# Side-chain choices for a nanobody against a Pseudomonas response regulator

This site sets a mixed chemical problem: exposed leucines lie among acidic side chains, so a binder has to cover greasy surface without leaving nearby charges stranded. The target is a Pseudomonas response regulator with a CheY-like receiver domain and a helix-turn-helix DNA-binding domain.

Target sequence: MLDVKVDLTCTELDLFTQVVWRLRHAGGCEEEVRRQILLDVTELLKSDYGASYVYDDRKDISTRCVSLNIDQVKLGEYQAHHHVADCITRKMRAQRQAARVDDVIDRRALEASEHYNEFLKPCGMHYGINVFFFQDGRDIGDLRIWRGADQPPFGVRDVLLLKALTPYFEESLSPVQQTPSLLTRREQAVVEHVAAGCSDKEIARLMGIGFTTVRTHLKNAMHKTGASNRTDLAVRGRPQ

Starting nanobody: EVQLVESGGGLVQAGGSLRLSCVASGITISRRLMAWYRQPPGNERDWVATIRISRIKYADSVKGRFTVSRDNAKNTLYLQMNSLEPEDTATYYCWDYNHQIWGQGTLVTVSS

Structure prediction before any mutation:
Amino acid sequence: MLDVKVDLTCTELDLFTQVVWRLRHAGGCEEEVRRQILLDVTELLKSDYGASYVYDDRKDISTRCVSLNIDQVKLGEYQAHHHVADCITRKMRAQRQAARVDDVIDRRALEASEHYNEFLKPCGMHYGINVFFFQDGRDIGDLRIWRGADQPPFGVRDVLLLKALTPYFEESLSPVQQTPSLLTRREQAVVEHVAAGCSDKEIARLMGIGFTTVRTHLKNAMHKTGASNRTDLAVRGRPQ
Amino acid sequence: EVQLVESGGGLVQAGGSLRLSCVASGITISRRLMAWYRQPPGNERDWVATIRISRIKYADSVKGRFTVSRDNAKNTLYLQMNSLEPEDTATYYCWDYNHQIWGQGTLVTVSS
């Protein structure tokens, strides 16, 4: 919630509401939808460059980059091996909220770095603002927005706009939000235990419920998902 | 199916004008990043202009001579080309950022 005065033009209000609407209604993981969101956000922040990743918990790595106006050869080099030299991302991620790069990293040290001179500067990226999204303490994705040197640095207003969008991104990118919502809380818990290899007796003990209640939840979950057996149920109940 | 179809190319004398059209189907062009590129004979594809939600940018070589616009009602992107030079001879392509797709191109030939 914005608790500081922020003047929005009609265009900025429209961009903000379009991002919120897309995060709530469209598939937040589809690349074309993510590109439109990145375009809307860079327009809202009057910026020319941007990138967004989605975090892959299984591989413990940021993946599925969409980018705007970044040289694809340079971006490919960054993704392949330059993360070792990237002193920005780890520090910005540690902020756990929207932050300007200049508030976290000394400007002179940044401009002397290999990362700036081999990647950021050749791509035109000078002033940065980042936000990393979290669900239950786990990184689920990010926005990395940049202006060129010919524009003013980001202000507090820009930080507040990204902070206002953060809950909507975190909701949209959450693995729970991408699971079929047809399952009740209890049904989802049963499916998770089945995926972990638990027997019906083990599930009953772990959840503190009756054996027949476990079987009822299994039947309902299979009916709702169209699964034909326990293994099929575990697969169908997972995020896409 | 998402498609972009360019038209309006042809032969024109130096100093002349042409207006290219890019008709989109399967998407709405409003609020999209779209661009014009051109490929001169025997050369690589060069950027010409980009239209974003609220901003338009042009390559230095065409600035002041070319104008990009879009007509949301006709779902069409335009490139108005004035004061054409023989160096403007190329196949012109439109491009959509969201789907990363190209049109098939329309040939512009500028004679001396």

All structures and binding changes here are predictions, with nothing measured. Numbering runs sequentially along each chain rather than following an antibody scheme. Each mutant is built on, and compared with, the working design, meaning the best one so far.

## CDR2 and the acidic patch

When Arg52Thr and Arg55Leu are introduced, the predicted complex is much weaker. Both arginines formed salt bridges with target Glu43 and Asp48, and the mutant has no reliable pose. Losing two positive charges beside these acids is a plausible cause, though their effects cannot be separated.

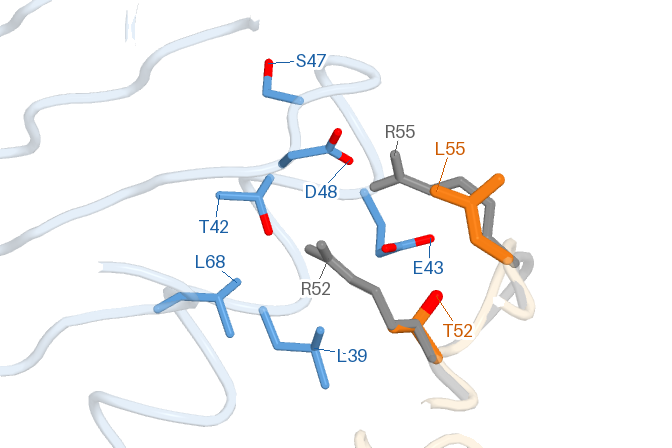
Arg52Thr and Arg55Leu laid onto the earlier pose near target Glu43 and Asp48, with old side chains gray, new ones orange and target residues blue. In every panel, a dashed line is a polar contact in that particular model; a bond that most other predictions lack is treated as absent in the text.

With Ile53Arg, the modelled association seems to deteriorate. Isoleucine lay against target Leu39 and Glu43; arginine bridges to Glu43 but leaves Leu39, while binder Arg31 loses its bridge to target Asp14. The new ion pair apparently does not repay those losses.

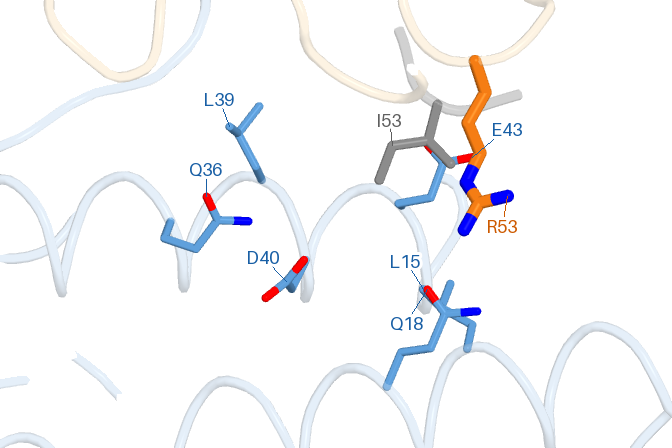
Ile53Arg near target Leu39 and Glu43.

The Ile53Leu, Ser54Asn mutant falls far behind the working design in predicted binding. Leucine keeps only the contact with target Glu43, asparagine drops serine's hydrogen bond to that acid, and the pose shifts. Either replacement could be responsible.

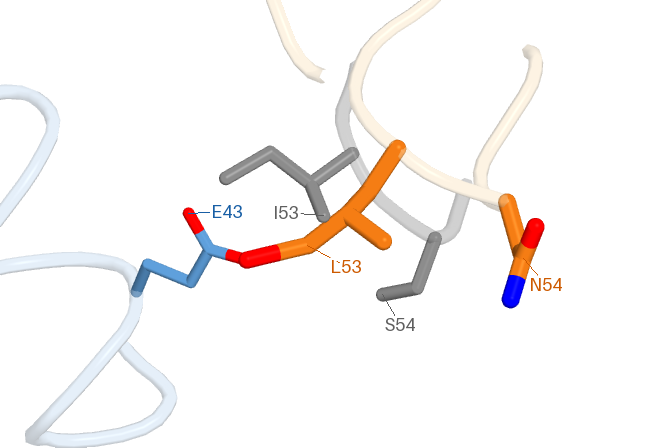
Ile53Leu and Ser54Asn beside target Glu43, with the old binder laid onto the new pose.

## CDR3 along the helix

Asn98Ile makes predicted binding much stronger. Asparagine's hydrogen bond to target Gln36 goes, but isoleucine keeps the backbone bond to target Arg35 and rests against both residues. Their side chains have hydrocarbon stems, which probably suit a nonpolar partner. This becomes the working design.

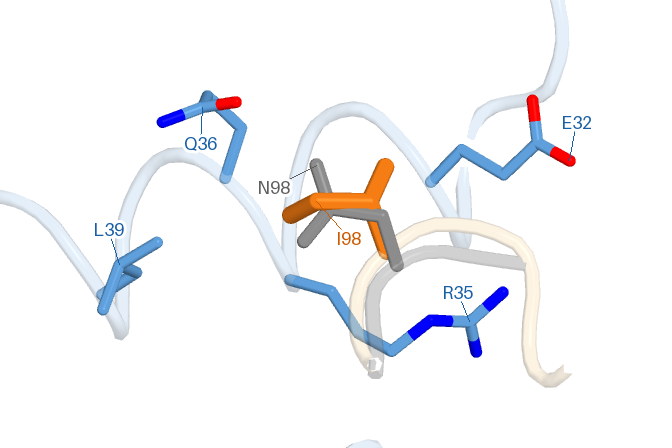
Asn98Ile near target Arg35 and Gln36.

After Tyr97Arg and Ile98Asn, computed binding is sharply reduced, tentatively, as no dependable pose emerges. Tyrosine lay against target Arg35, Ser67 and Leu68 and hydrogen-bonded to the Ser67 backbone. The starting design docked with Asn98, so suspicion falls on exchanging that ring for a positive charge near Arg35.

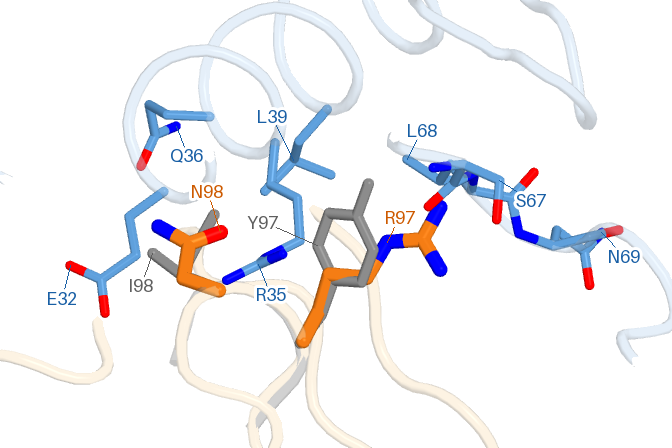
Tyr97Arg and Ile98Asn laid onto the earlier pose near target Arg35, Ser67 and Leu68.

## CDR1 and CDR2 around the helical acids

When Arg31Lys is introduced, the modelled complex is essentially no different. Either side chain bridges to target Asp14, suggesting that charge matters more than shape here. Arg31 stays.

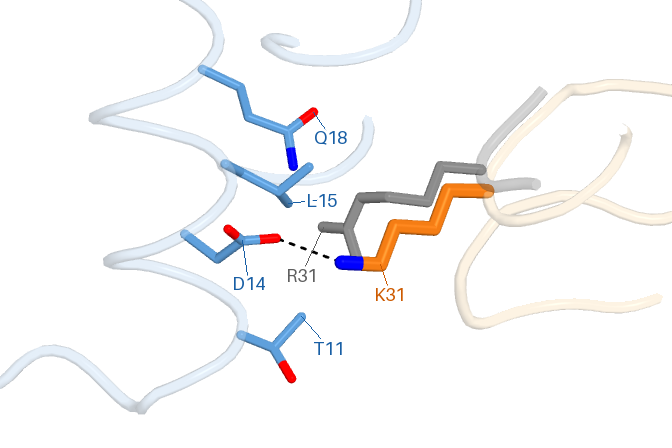
Arg31Lys near target Asp14.

With Arg52Met and Ile53Arg, the predicted association seems to improve. Methionine rests on target Glu43, giving up arginine's bridge to it and hydrogen bond to target Thr42. Arg53 now bridges to target Asp14, contacts target Leu15 and makes a backbone hydrogen bond to Glu43. Ile53Arg alone was unfavorable in the starting design, so its value seems to depend on context, perhaps on having a neutral neighbor. Both replacements are carried forward.

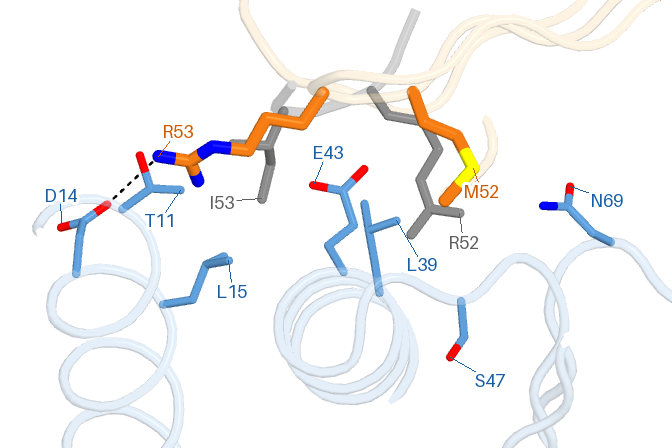
Arg52Met and Ile53Arg near target Asp14, Leu15 and Glu43.

The Leu33Ile, Arg55Lys mutant greatly underperforms the working design in modelled binding. Isoleucine still contacts target Leu39 and Leu68, and lysine still bridges to target Asp48. However, the pose shifts and binder Arg53 leaves target Asp14 and Leu15. Conservative replacements can apparently disturb contacts elsewhere, though neither is isolated here.

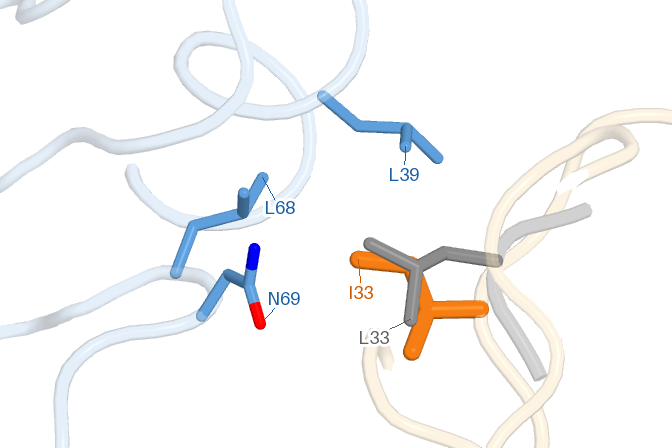
Leu33Ile near target Leu39 and Leu68.

## CDR3 between helix and strand

Tyr97Pro with Ile98Gln makes predicted binding much weaker, and no trustworthy pose is found. Proline lacks both the aromatic ring and a backbone NH, while glutamine puts a polar group where isoleucine met target Arg35. Both could contribute.

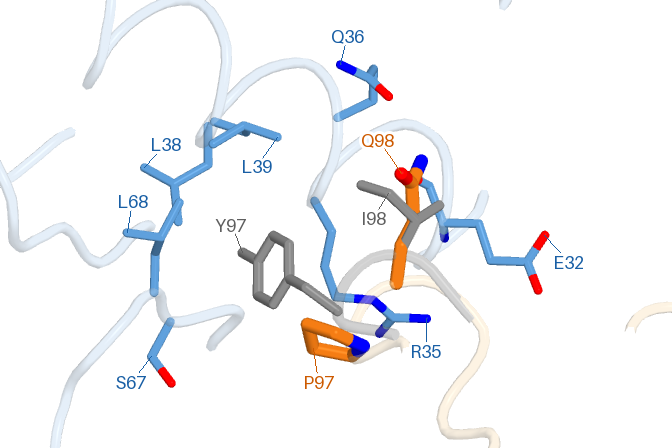
Tyr97Pro and Ile98Gln laid onto the earlier pose near target Arg35, Gln36 and Leu68.

After Ile98Gln alone, computed binding is tentatively reduced. Glutamine gains a hydrogen bond to the backbone of target Glu32 but stops packing against target Arg35, and binder Tyr97 loses target Ser67. Nonpolar coverage seems worth more than the added bond. This milder drop also implicates proline in the previous mutant.

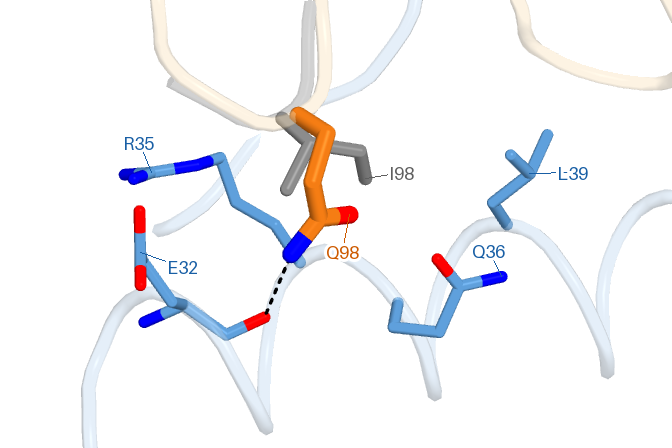
Ile98Gln near target Glu32, Arg35 and Gln36.

## The leucine pair and its surroundings

When Leu33Glu is introduced, the predicted complex is far weaker. Leucine contacted target Leu39 and Leu68, whereas glutamate keeps only Leu39. The pose shifts, and binder Arg53 trades target Asp14 for Asp40. Placing a carboxylate against leucines is probably costly.

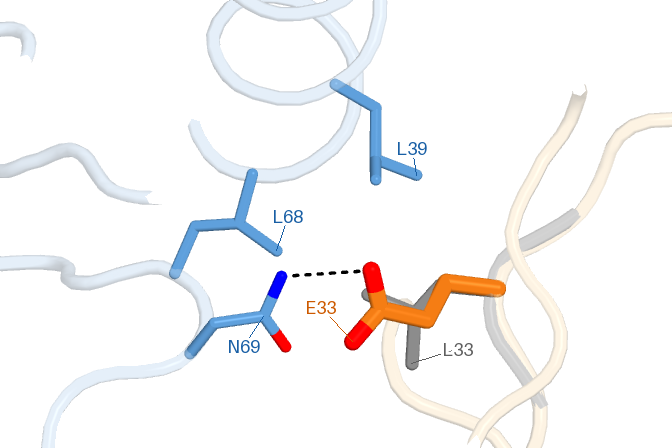
Leu33Glu near target Leu39 and Leu68, with the old binder laid onto the new pose.

With Arg55Asn, the modelled association seems to deteriorate badly. The bridge to target Asp48 disappears, and the shorter, neutral asparagine finds no lasting partner. Binder Arg53 also loses target Asp14, suggesting that Arg55 helps position the whole loop.

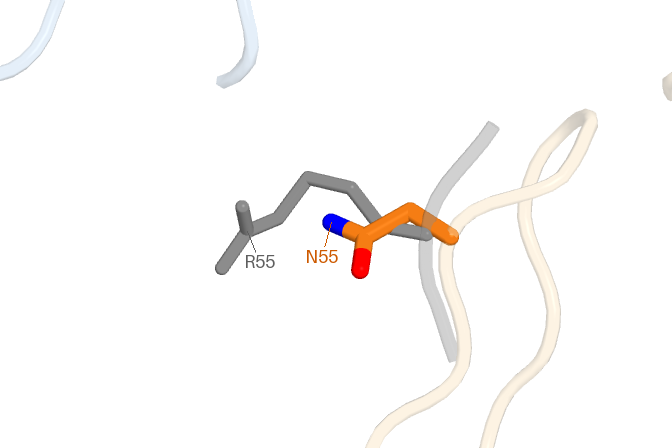
Arg55Asn, with the old binder laid onto the new pose and no target residue close enough to draw.

The Met52Arg, Ile98Leu mutant trails the working design by a wide margin in predicted binding. Leucine retains isoleucine's contacts and adds target Leu39. Arg52 regains its bridge to target Glu43, but the pose shifts and binder Arg53 loses target Asp14 and Leu15. Adjacent arginines may interfere with each other, although leucine cannot be cleared.

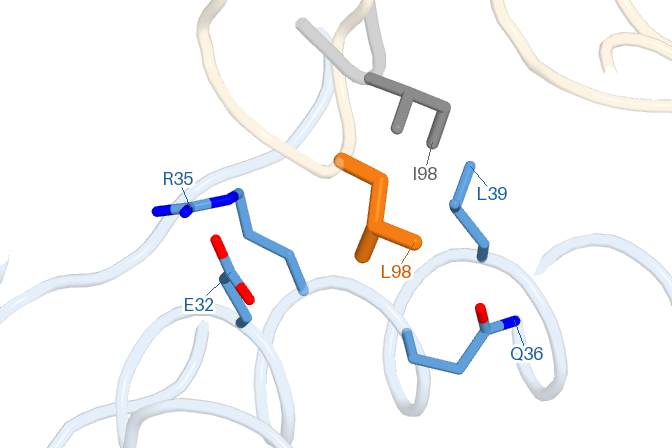
Ile98Leu near target Arg35, Gln36 and Leu39.

Ile98Val makes computed binding weaker. One carbon shorter, valine keeps target Gln36 and the backbone bond to target Arg35 but no longer packs against Arg35. Binder Arg53 also loses its bridge to target Asp14. Reach seems to matter alongside hydrophobicity.

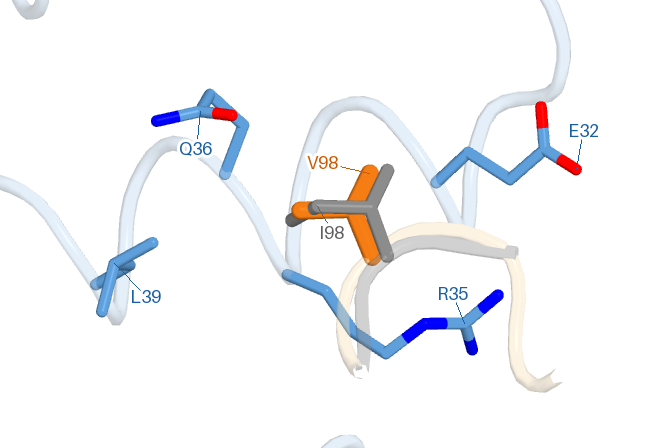
Ile98Val near target Arg35 and Gln36.

## The Asp48 edge

After Leu33Tyr and Lys57His, predicted binding is tentatively reduced. Tyrosine keeps both target leucines and adds a hydrogen bond to target Asn69. Histidine only grazes target Asp48, where lysine made a salt bridge. That loss may outweigh the gain, but the tyrosine is never tested alone.

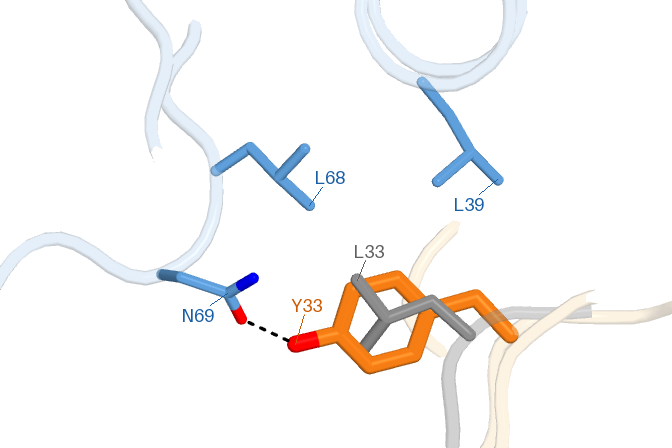
Leu33Tyr near target Leu39, Leu68 and Asn69.

When Arg55Thr is introduced, the modelled complex is weaker. Like asparagine, threonine cannot maintain contact with target Asp48, and binder Arg53 again leaves target Asp14. Both results suggest a need for length and positive charge, though the contacts do not explain why threonine costs less.

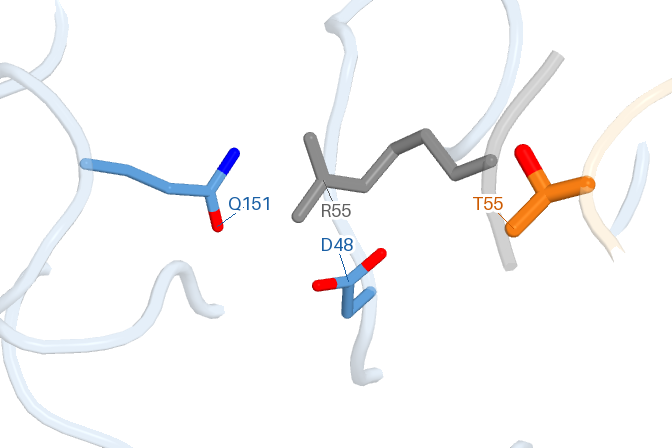
Arg55Thr near target Asp48 and Gln151.

With Lys57Arg and His99Ser, the predicted association seems to improve. Arg57 lies against target Asp48 and Tyr49, without lysine's salt bridge. Serine gives up histidine's hydrogen bond to target Glu32 and only brushes Glu32 and Arg35. Arginine's broader contact may help, but neither replacement can be credited separately. Both are kept.

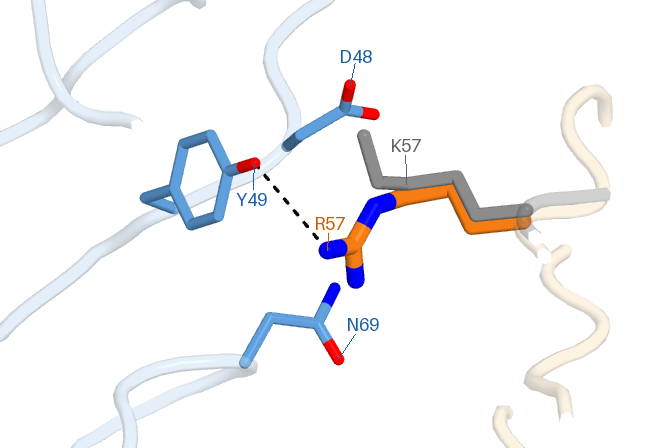
Lys57Arg near target Asp48 and Tyr49.

## What the target wants

That last mutant is the best overall, carrying Arg52Met, Ile53Arg, Lys57Arg, Asn98Ile and His99Ser. Its interface is confidently modelled, and its predicted binding is far better than the starting design's.

Final nanobody: EVQLVESGGGLVQAGGSLRLSCVASGITISRRLMAWYRQPPGNERDWVATIMRSRIRYADSVKGRFTVSRDNAKNTLYLQMNSLEPEDTATYYCWDYISQIWGQGTLVTVSS

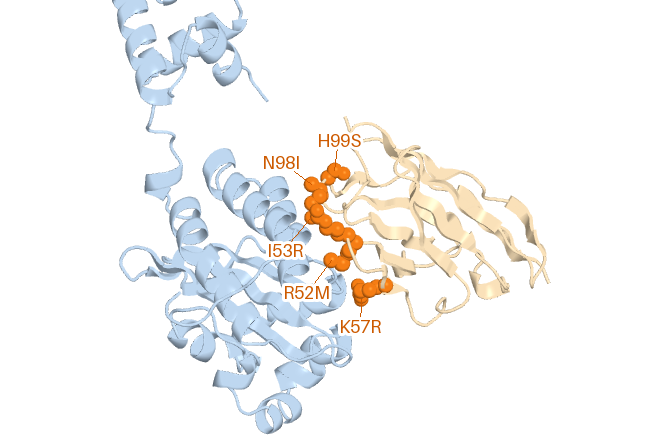
The final complex, with the target pale blue, the binder pale orange and side chains that differ from the start as orange spheres.

The predictions favor a nonpolar center on the binder: Leu33 against target Leu39 and Leu68, Tyr97 spanning target Arg35, Ser67 and Leu68, and Ile98 covering target Arg35 and Gln36. Around it they favor long, positive side chains: Arg55 reaching target Asp48, and Arg53 reaching target Asp14 when paired with Met52. Arg57 beside target Tyr49 is supported only together with Ser99, while binder position 31 accepts lysine or arginine where tested.

They argue against an acid at binder position 33, short neutral residues at 55, arginine or proline at 97, polar or undersized residues at 98, and probably arginines at both 52 and 53. An added hydrogen bond or salt bridge is not expected to help if it displaces the packing that holds these loops in place.